A binder for this site has to handle grease and charge at once. The target, an S-layer homology domain-containing protein from Paenibacillaceae, presents helices and a loop on which methionines, a tryptophan and aliphatic side chains sit among glutamate, lysine and arginine. Covering the nonpolar groups should pay, but stripping water from a charge without giving it a partner is costly.

The target sequence: MSITRAELAMMGAKAVGATITLVTTTGFADDSEIPAWARSAIFSIKELGILKGRSHNIFAPQATATRAEAITLIMNLIQAK

The starting binder, a nanobody: QVQLVESGGGLVQAGGSLRLSCAASGRTFSTFAMGWFRQAPGKEREFVAAILLIFDTTYYADSVKGRFTISRDNAKNTVYLQMNSLKPEDTAVYYCAAMTSRTGDFRPEDYDYWGQGTQVTVSS

This is the structural model for those sequences.
């Protein structure tokens, strides 16, 4: 099963109970490519350190999430409770 | 290939409540989000609320936050808009819409399927 990094971020944000709202910016260089539905989730998981961006301050919202990224998210969720 | 049918509109006094329903039929398995827009006479169609069907995440326009709640029935392909504390400025035709793209924003151009609309009139 393949999911995007934006979808992974949404799963992580929901798992920690982050409030999902419409926001206009995440702080990533590719902010304009991040769909509106994912922006607050991506911002939240960045601020909580649950999932990191890629090089050059790029989030890459439409890229396929890697197994390593998914495992890292799960491990970080366990530590956050 | 998705058909949307709204119901529940009508006339209500300011401060009252209405619940709109949107029944989806057809090839609904590809639908990523469903939502509501509204259009008052002489104005452009504006976003009201959306729900992502896989995530059950909800989004609202600032003008309706705290007053409107979008939800869905897990056993049905039906989405609801509970409208509380209605104001005359909420008067509009309300449209249900469905989006299949995961890359769209909540603008009318991003929705592939639209209902026929249901009139909501809020009297003072």
């Amino acid at each position: 099963m393949s999911i995007t990094r934006a979808e992974l971020a949404m799963m992580g944000a929901k798992a920690v109970g982050a409030t999902i709202t419409l926001v206009t910016t995440t702080g990533f260089a590719d902010d304009s490519e991040i769909p509106a539905w994912a922006r607050s989730a991506i911002f939240s998981i960045k601020e909580l350190g649950i999932l990191k961006g890629r090089s050059h301050n790029i989030f890459a919202p439409q890229a396929t999430a890697t197994r390593a990224e998914a495992i890292t998210l799960i491990m970080n969720l366990i530590q956050a409770k | 290939q998705v058909q949307l049918v709204e119901s529940g509109g009508g006339l209500v006094q300011a401060g009252g409540s209405l619940r709109l329903s949107c029944a989806a039929s057809g090839r609904t398995f590809s639908t990523f989000a469903m939502g509501w827009f509204r259009q008052a006479p002489g104005k452009e169609r504006e976003f009201v609320a959306a729900i992502l069907l896989i995530f059950d995440t909800t989004y609202y326009a600032d003008s309706v936050k705290g007053r409107f709640t979008i939800s869905r029935d897990n056993a049905k392909n039906t989405v609801y808009l509970q409208m509380n504390s209605l104001k005359p400025e909420d008067t509009a035709v309300y449209y249900c819409a469905a989006m299949t793209s995961r890359t769209g924003d909540f603008r009318p151009e991003d929705y592939d399927y639209w209902g026929q609309g249901t009139q909501v009139t809020v009297s003072s």

Residues are numbered sequentially along each chain, without an antibody numbering scheme. All structures and binding effects here are predictions, and none is an experimental finding. Each mutant is made from, and compared with, the best design so far.

Q: Binder T57, in CDR2, rests against target I20, while P108, in CDR3, has no consistent contact. Is T57V+P108T expected to increase affinity?

A: No, a decrease is expected, and the mutant cannot be placed on the target with confidence. Valine is close to threonine in shape, so losing the proline's restraint on CDR3 is a possible cause, though the changes are not tested separately.

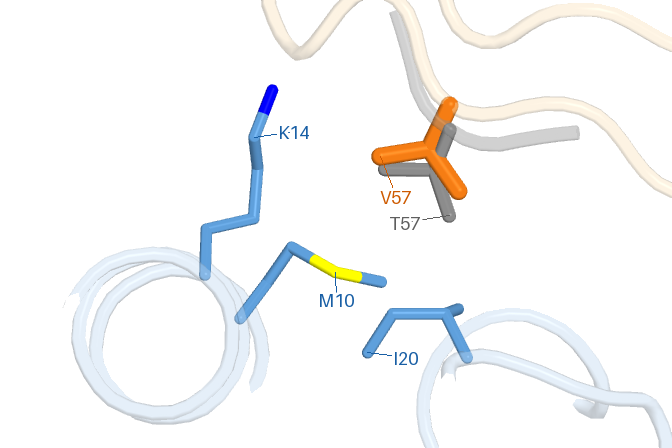
T57V near target M10, K14 and I20; in the close-ups, old side chains are gray, new ones orange and target residues blue. The close-ups each come from a single predicted structure, whose polar contacts are dashed; the text follows the consensus of the predictions, so the two can differ.

Q: In CDR2, binder F55 lies against target E7, M10 and K14, with a backbone hydrogen bond to K14, which D56 only grazes. Would F55I+D56I be expected to bind less well?

A: Yes, much weaker binding is predicted, with no reliable pose. Isoleucine lacks the broad face of a ring, and removing the aspartate takes a negative charge away from the target's lysine. Either could matter.

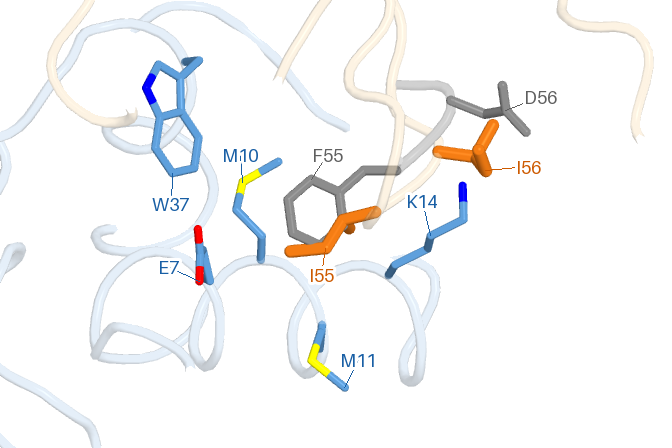
F55I+D56I with target E7, M10, M11, K14 and W37.

Q: Binder T58, in CDR2, brushes target I20, and F106, in CDR3, sits against target L22 and W37. What is T58M+F106Y predicted to do to engagement?

A: Probably much weaker engagement, and no clear binding geometry emerges. Tyrosine may push a hydroxyl into a nonpolar contact, although the longer side chain at 58 could also contribute.

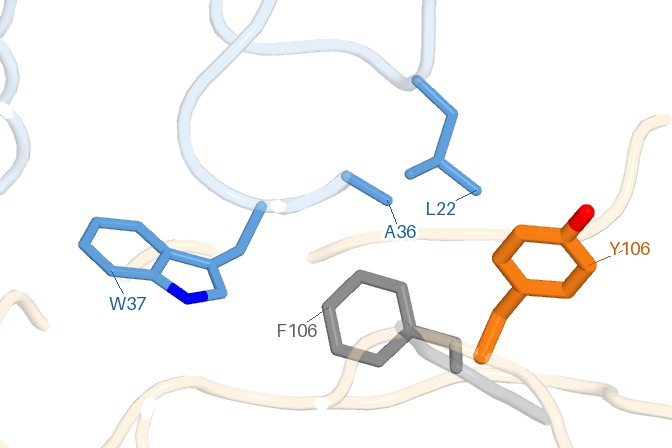
F106Y, overlaid on the earlier design's pose, with target L22, A36 and W37.

Q: Binder L52, in CDR2, touches target W37, and F55 covers target E7, M10 and K14. Is it true that L52V+F55W would leave predicted binding unaffected?

A: No, binding is predicted to rise, and this becomes the best design so far. Binder V52 still meets target W37. W55 keeps E7, M10 and the backbone hydrogen bond to K14, and now reaches M11 and W37. Binder F106 picks up target A36, while T103 leaves target Q62. The larger indole plausibly covers more nonpolar surface, with valine making room, but the gain belongs to the pair.

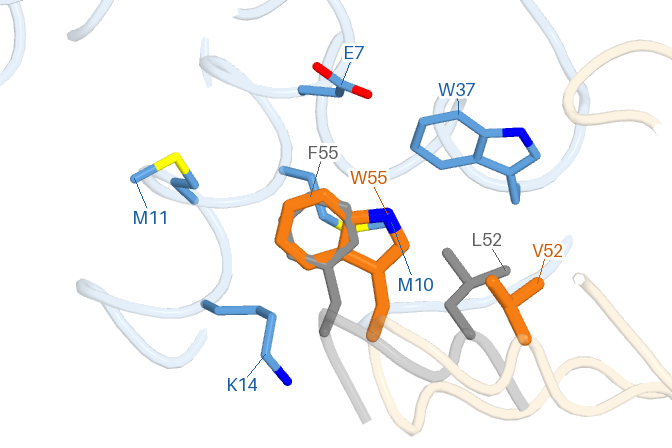
L52V+F55W with target E7, M10, M11, K14 and W37.

Q: Binder F32, in CDR1, leans on target W37. In CDR3, R102 forms a salt bridge with target E7 and a backbone hydrogen bond to W37, while D105 touches target A36 and pairs with R39. Is F32L+R102K+D105E expected to increase affinity?

A: No, a large decrease is expected, and the pose becomes uncertain. Both charges survive, but their reach and geometry change, which may strain the salt bridges. Leucine also gives up an aromatic contact.

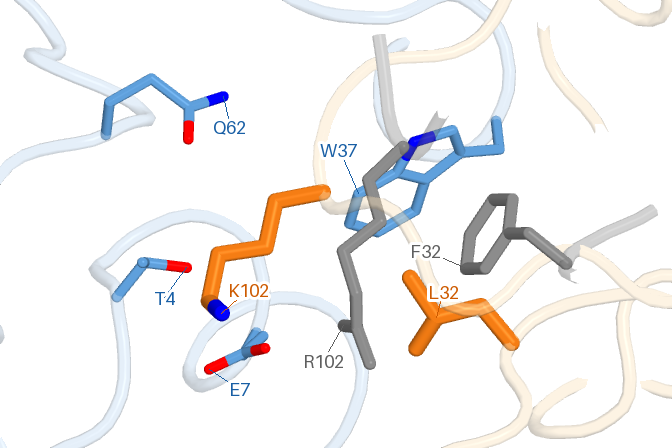
R102K and F32L with target T4, E7, W37 and Q62.

Q: Binder F32 and V52 both contact target W37, and D105 meets target A36 and R39. Would F32L+V52A+D105A be expected to bind less well?

A: Yes, far weaker binding is predicted, without a dependable pose. Each side chain shrinks, so the likely costs are looser packing around the target's tryptophan and a lost partner for its arginine.

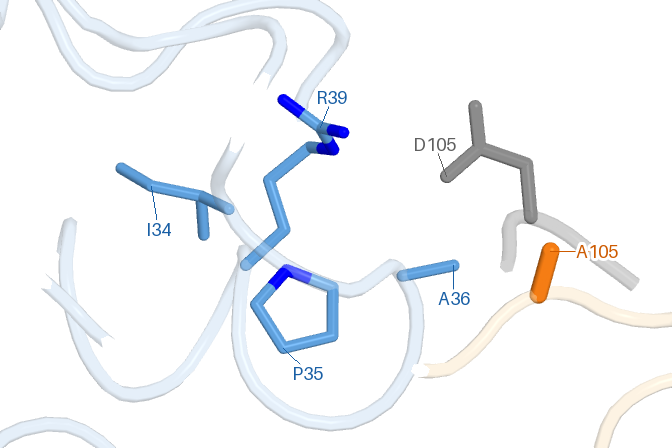
D105A with target I34, P35, A36 and R39.

Q: In CDR2, binder T57 touches target I20, while Y59 spans target I20, T21, L22 and W37 and hydrogen-bonds to the W37 backbone. What is the predicted consequence of T57S+Y59K?

A: Probably much weaker engagement; the binder finds no convincing placement. Lysine would bring a charge to a largely nonpolar patch, and serine removes a methyl group beside it.

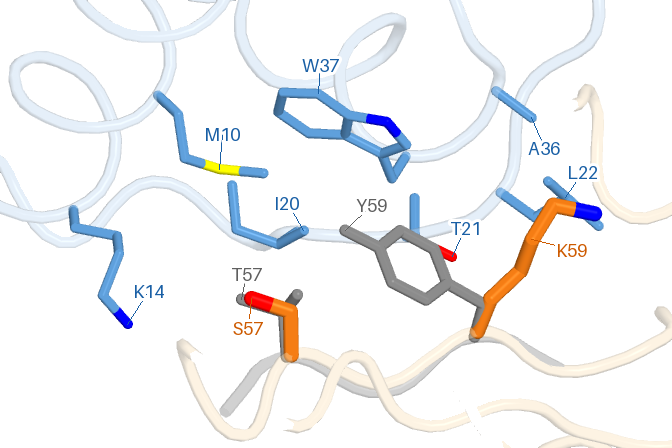
T57S+Y59K, overlaid on the earlier design's pose, with target M10, K14, I20, T21, L22, A36 and W37.

Q: Binder I54, in CDR2, has no lasting contact, T57 touches target I20, and Y59 stretches from target I20, T21 and L22 to W37. Would I54R+T57V+Y59V leave predicted binding unaffected?

A: No, binding is predicted to rise greatly, and this is now the best design so far. Binder V57 meets target M10, V59 fits against I20, L22 and S40, and R54 only skims E7. Binder V52 moves from target W37 to M10, D56 settles against K14, and framework Y60 reaches T19. Binder W55 gives up target M11 and its hydrogen bond to K14.

These shifts suggest that compact, nonpolar side chains let CDR2 reseat itself, which may outweigh the tyrosine's lost hydrogen bond. No single change can take the credit. T57V also appeared in the first mutant, which fared worse, so its company seems to matter.

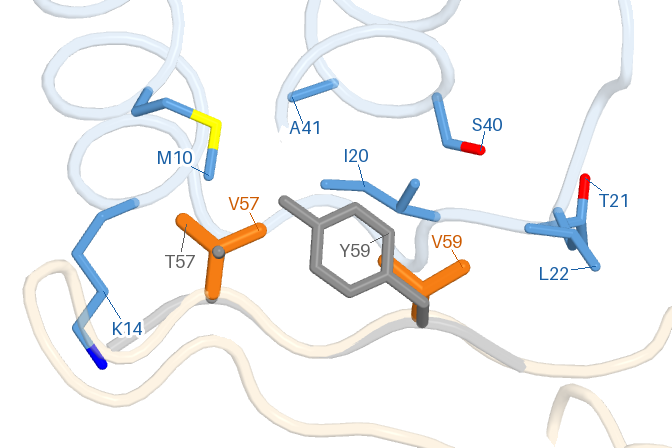
T57V and Y59V, with the earlier binder overlaid on the new pose, beside target M10, K14, I20, T21, L22, S40 and A41.

Q: Binder F32 contacts target W37, V52 contacts M10, and W55 lies across E7, M10 and W37. Is F32W+V52P+W55Y expected to increase affinity?

A: No, a steep decrease is expected, with no trustworthy pose. Proline removes a backbone NH and may distort the start of CDR2, while the two ring swaps may alter the fit around target W37.

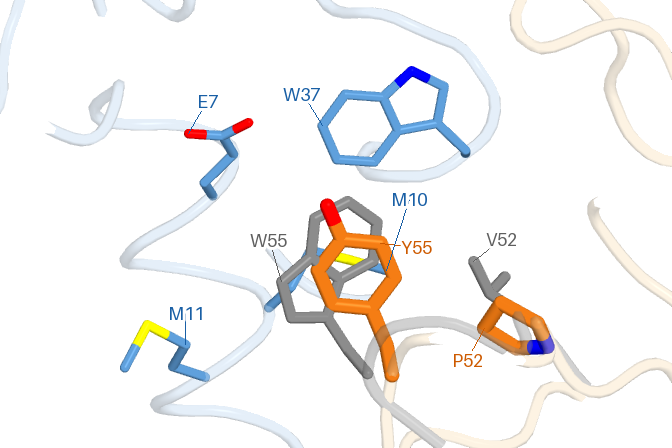
W55Y and V52P, overlaid on the earlier design's pose, with target E7, M10, M11 and W37.

Q: Binder F32 touches target W37. In CDR3, G104 grazes target A36, and D105 rests on A36 and pairs with R39. Would F32Y+G104Y+D105E be expected to bind less well?

A: Yes, much weaker binding is predicted. Yet binder Y32 keeps target W37, E105 keeps A36 and the salt bridge, Y104 brushes A36 and W37, and V57 gains K14. The contacts do not explain the drop. Perhaps CDR3 needs the backbone freedom of glycine.

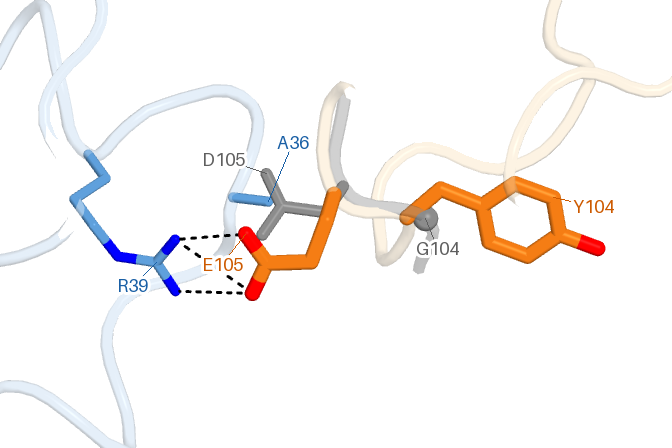
D105E and G104Y with target A36 and R39.

Q: Binder T31, in CDR1, makes no steady contact, W55 covers target E7, M10 and W37, and R102 lies against W37 with a backbone hydrogen bond to it. What is T31D+W55F+R102P predicted to do to engagement?

A: Probably weaker engagement. Binder D31 stays out of contact, F55 touches the same residues as the tryptophan did, and P102 keeps the hydrogen bond but loses the packing. Less surface buried around target W37 is a plausible cause.

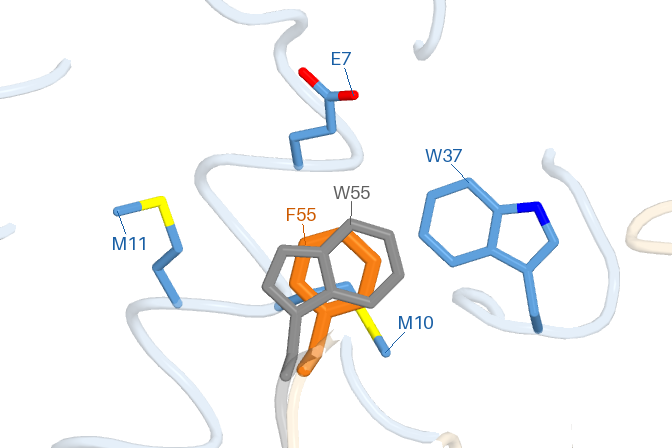
W55F with target E7, M10, M11 and W37.

Q: Binder F32 sits against target W37, and V52 against target M10. Is it true that F32R+V52S would leave predicted binding unaffected?

A: No, binding is predicted to drop sharply, and the pose is unresolved. Arginine can stack on tryptophan, but here two nonpolar contacts turn charged or polar together, probably making them costlier to bury.

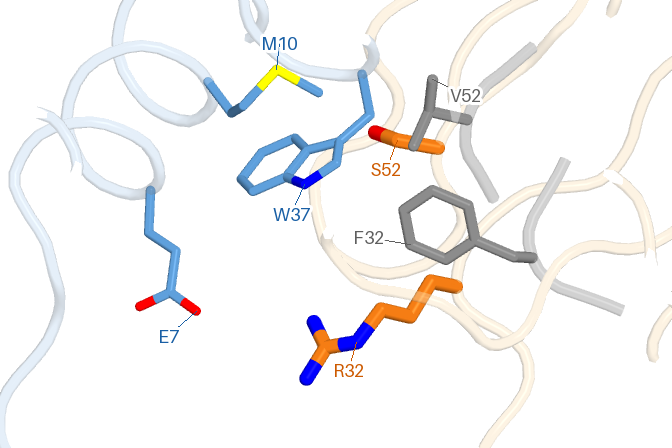
F32R+V52S with target E7, M10 and W37.

Q: Binder T58 only just reaches target I20, and G104 only just reaches target A36. Is T58F+G104L expected to increase affinity?

A: No, a large decrease is expected. Both new side chains remain at the fringe. Binder D62 gains contact with target T21, K65 trades packing on T21 for a hydrogen bond, and V59 loses target S40. These small shifts hardly account for the result, though losing the glycine is again a suspect.

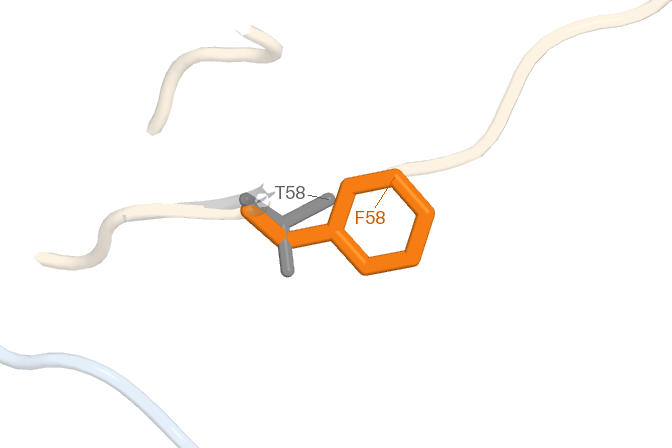
T58F, with no target residue close enough to be drawn.

Q: Binder W55 covers target E7, M10 and W37, V59 meets I20, L22 and S40, and D105 touches A36 and pairs with R39. Would W55I+V59R+D105Y be expected to bind less well?

A: Yes, far weaker binding is predicted, and no pose can be trusted. The mutant removes a broad ring, puts a charge by the target's aliphatic loop residues and gives up a salt bridge. Any of these might be enough.

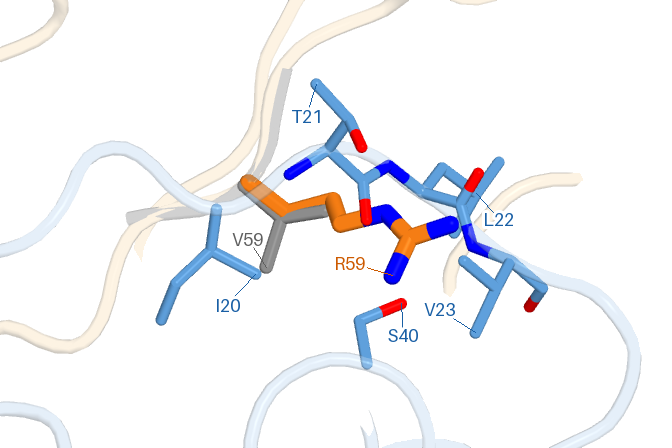
V59R, overlaid on the earlier design's pose, with target I20, T21, L22, V23 and S40.

Q: Binder F32 rests on target W37, and V59 on target I20, L22 and S40. What is the predicted consequence of F32R+V59W?

A: Probably much weaker engagement, with the binder's position left in doubt. Tryptophan may be too bulky for the space that valine occupies, but F32R, already part of one poor mutant, could equally be responsible.

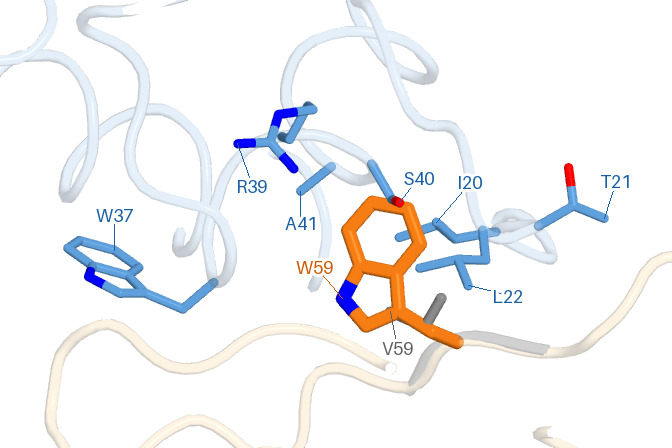
V59W, overlaid on the earlier design's pose, with target I20, T21, L22, W37, R39, S40 and A41.

Q: Binder F32 contacts target W37, R54 skims E7, and W55 spans E7, M10 and W37. Would F32Y+R54Q+W55R leave predicted binding unaffected?

A: No, binding is predicted to fall a long way, and no firm pose appears. Arginine at 55 could in principle pair with target E7, but it probably replaces the indole poorly over M10 and W37. The other changes cloud that reading.

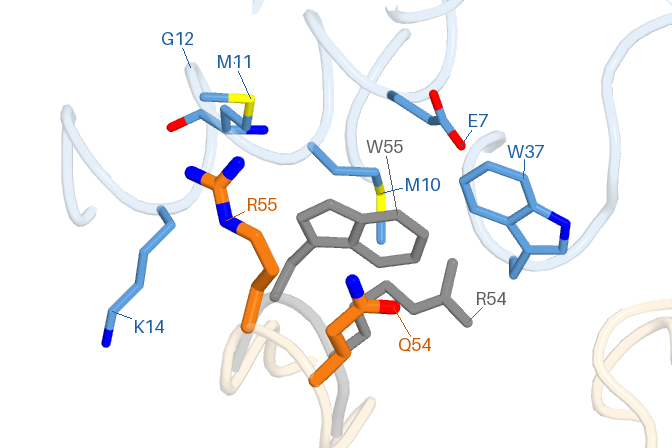
W55R and R54Q, overlaid on the earlier design's pose, with target E7, M10, M11, G12, K14 and W37.

Q: Binder W55 lies over target E7, M10 and W37, V57 touches M10, and R102 packs and hydrogen-bonds with W37. Is W55Y+V57Y+R102M expected to increase affinity?

A: No, a large decrease is expected, with no well-defined complex. Tyrosine at 57 may crowd target M10, while the changes at 55 and 102 may loosen the hold on W37.

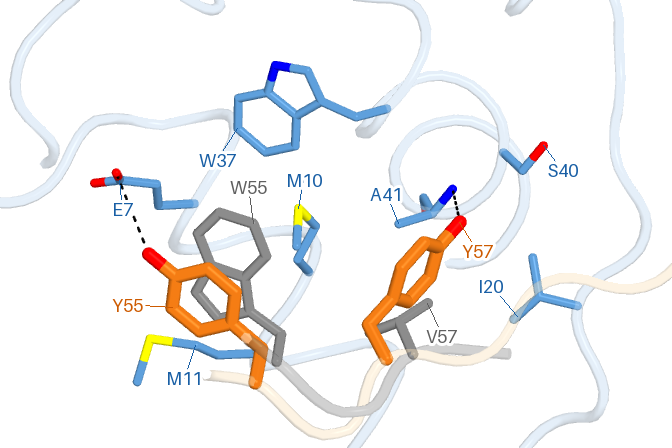
V57Y and W55Y with target E7, M10, M11, I20, W37, S40 and A41.

The best design overall carries L52V+I54R+F55W+T57V+Y59V, all in CDR2. It is predicted to bind far better than the start, though its modelled interface is only moderately confident.

Its sequence: QVQLVESGGGLVQAGGSLRLSCAASGRTFSTFAMGWFRQAPGKEREFVAAIVLRWDVTVYADSVKGRFTISRDNAKNTVYLQMNSLKPEDTAVYYCAAMTSRTGDFRPEDYDYWGQGTQVTVSS

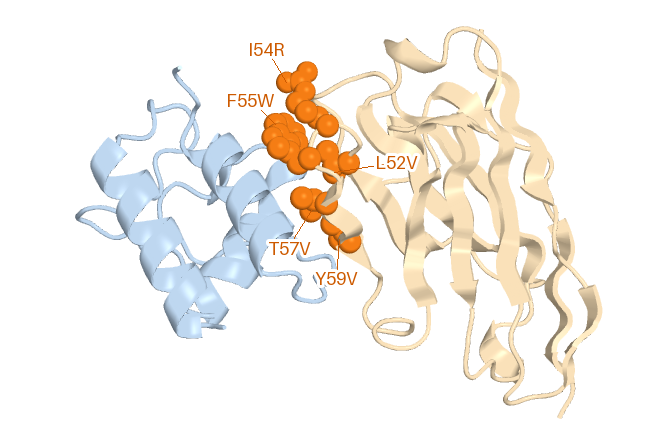
The final complex, with the target pale blue, the binder pale orange and side chains that differ from the start shown as orange spheres.

The predictions favor a binder that covers three nonpolar patches. Target W37 is surrounded by the binder's aromatic F32, W55 and F106, together with R102 and its backbone hydrogen bond. Target M10 takes the broad ring at 55 and compact valines at 52 and 57. On the target's loop, binder V59 meets I20 and L22, F106 and framework F47 also touch L22, Y60 makes backbone hydrogen bonds with I20 and L22, and K65 rests on T19 and T21. Acidic side chains complete the interface, with binder D56 paired to target K14 and D105 to target R39.

The predictions disfavor mutants that replace F32, W55, G104 or D105, put a positive charge at 59, add bulk at 58 or at the new valines, or use alanine, serine or proline at 52. Because every mutant combines changes, these warnings are inferences. What this target appears to want is aromatic cover for its tryptophan, small hydrophobic side chains along CDR2, and acids placed to meet its positive charges.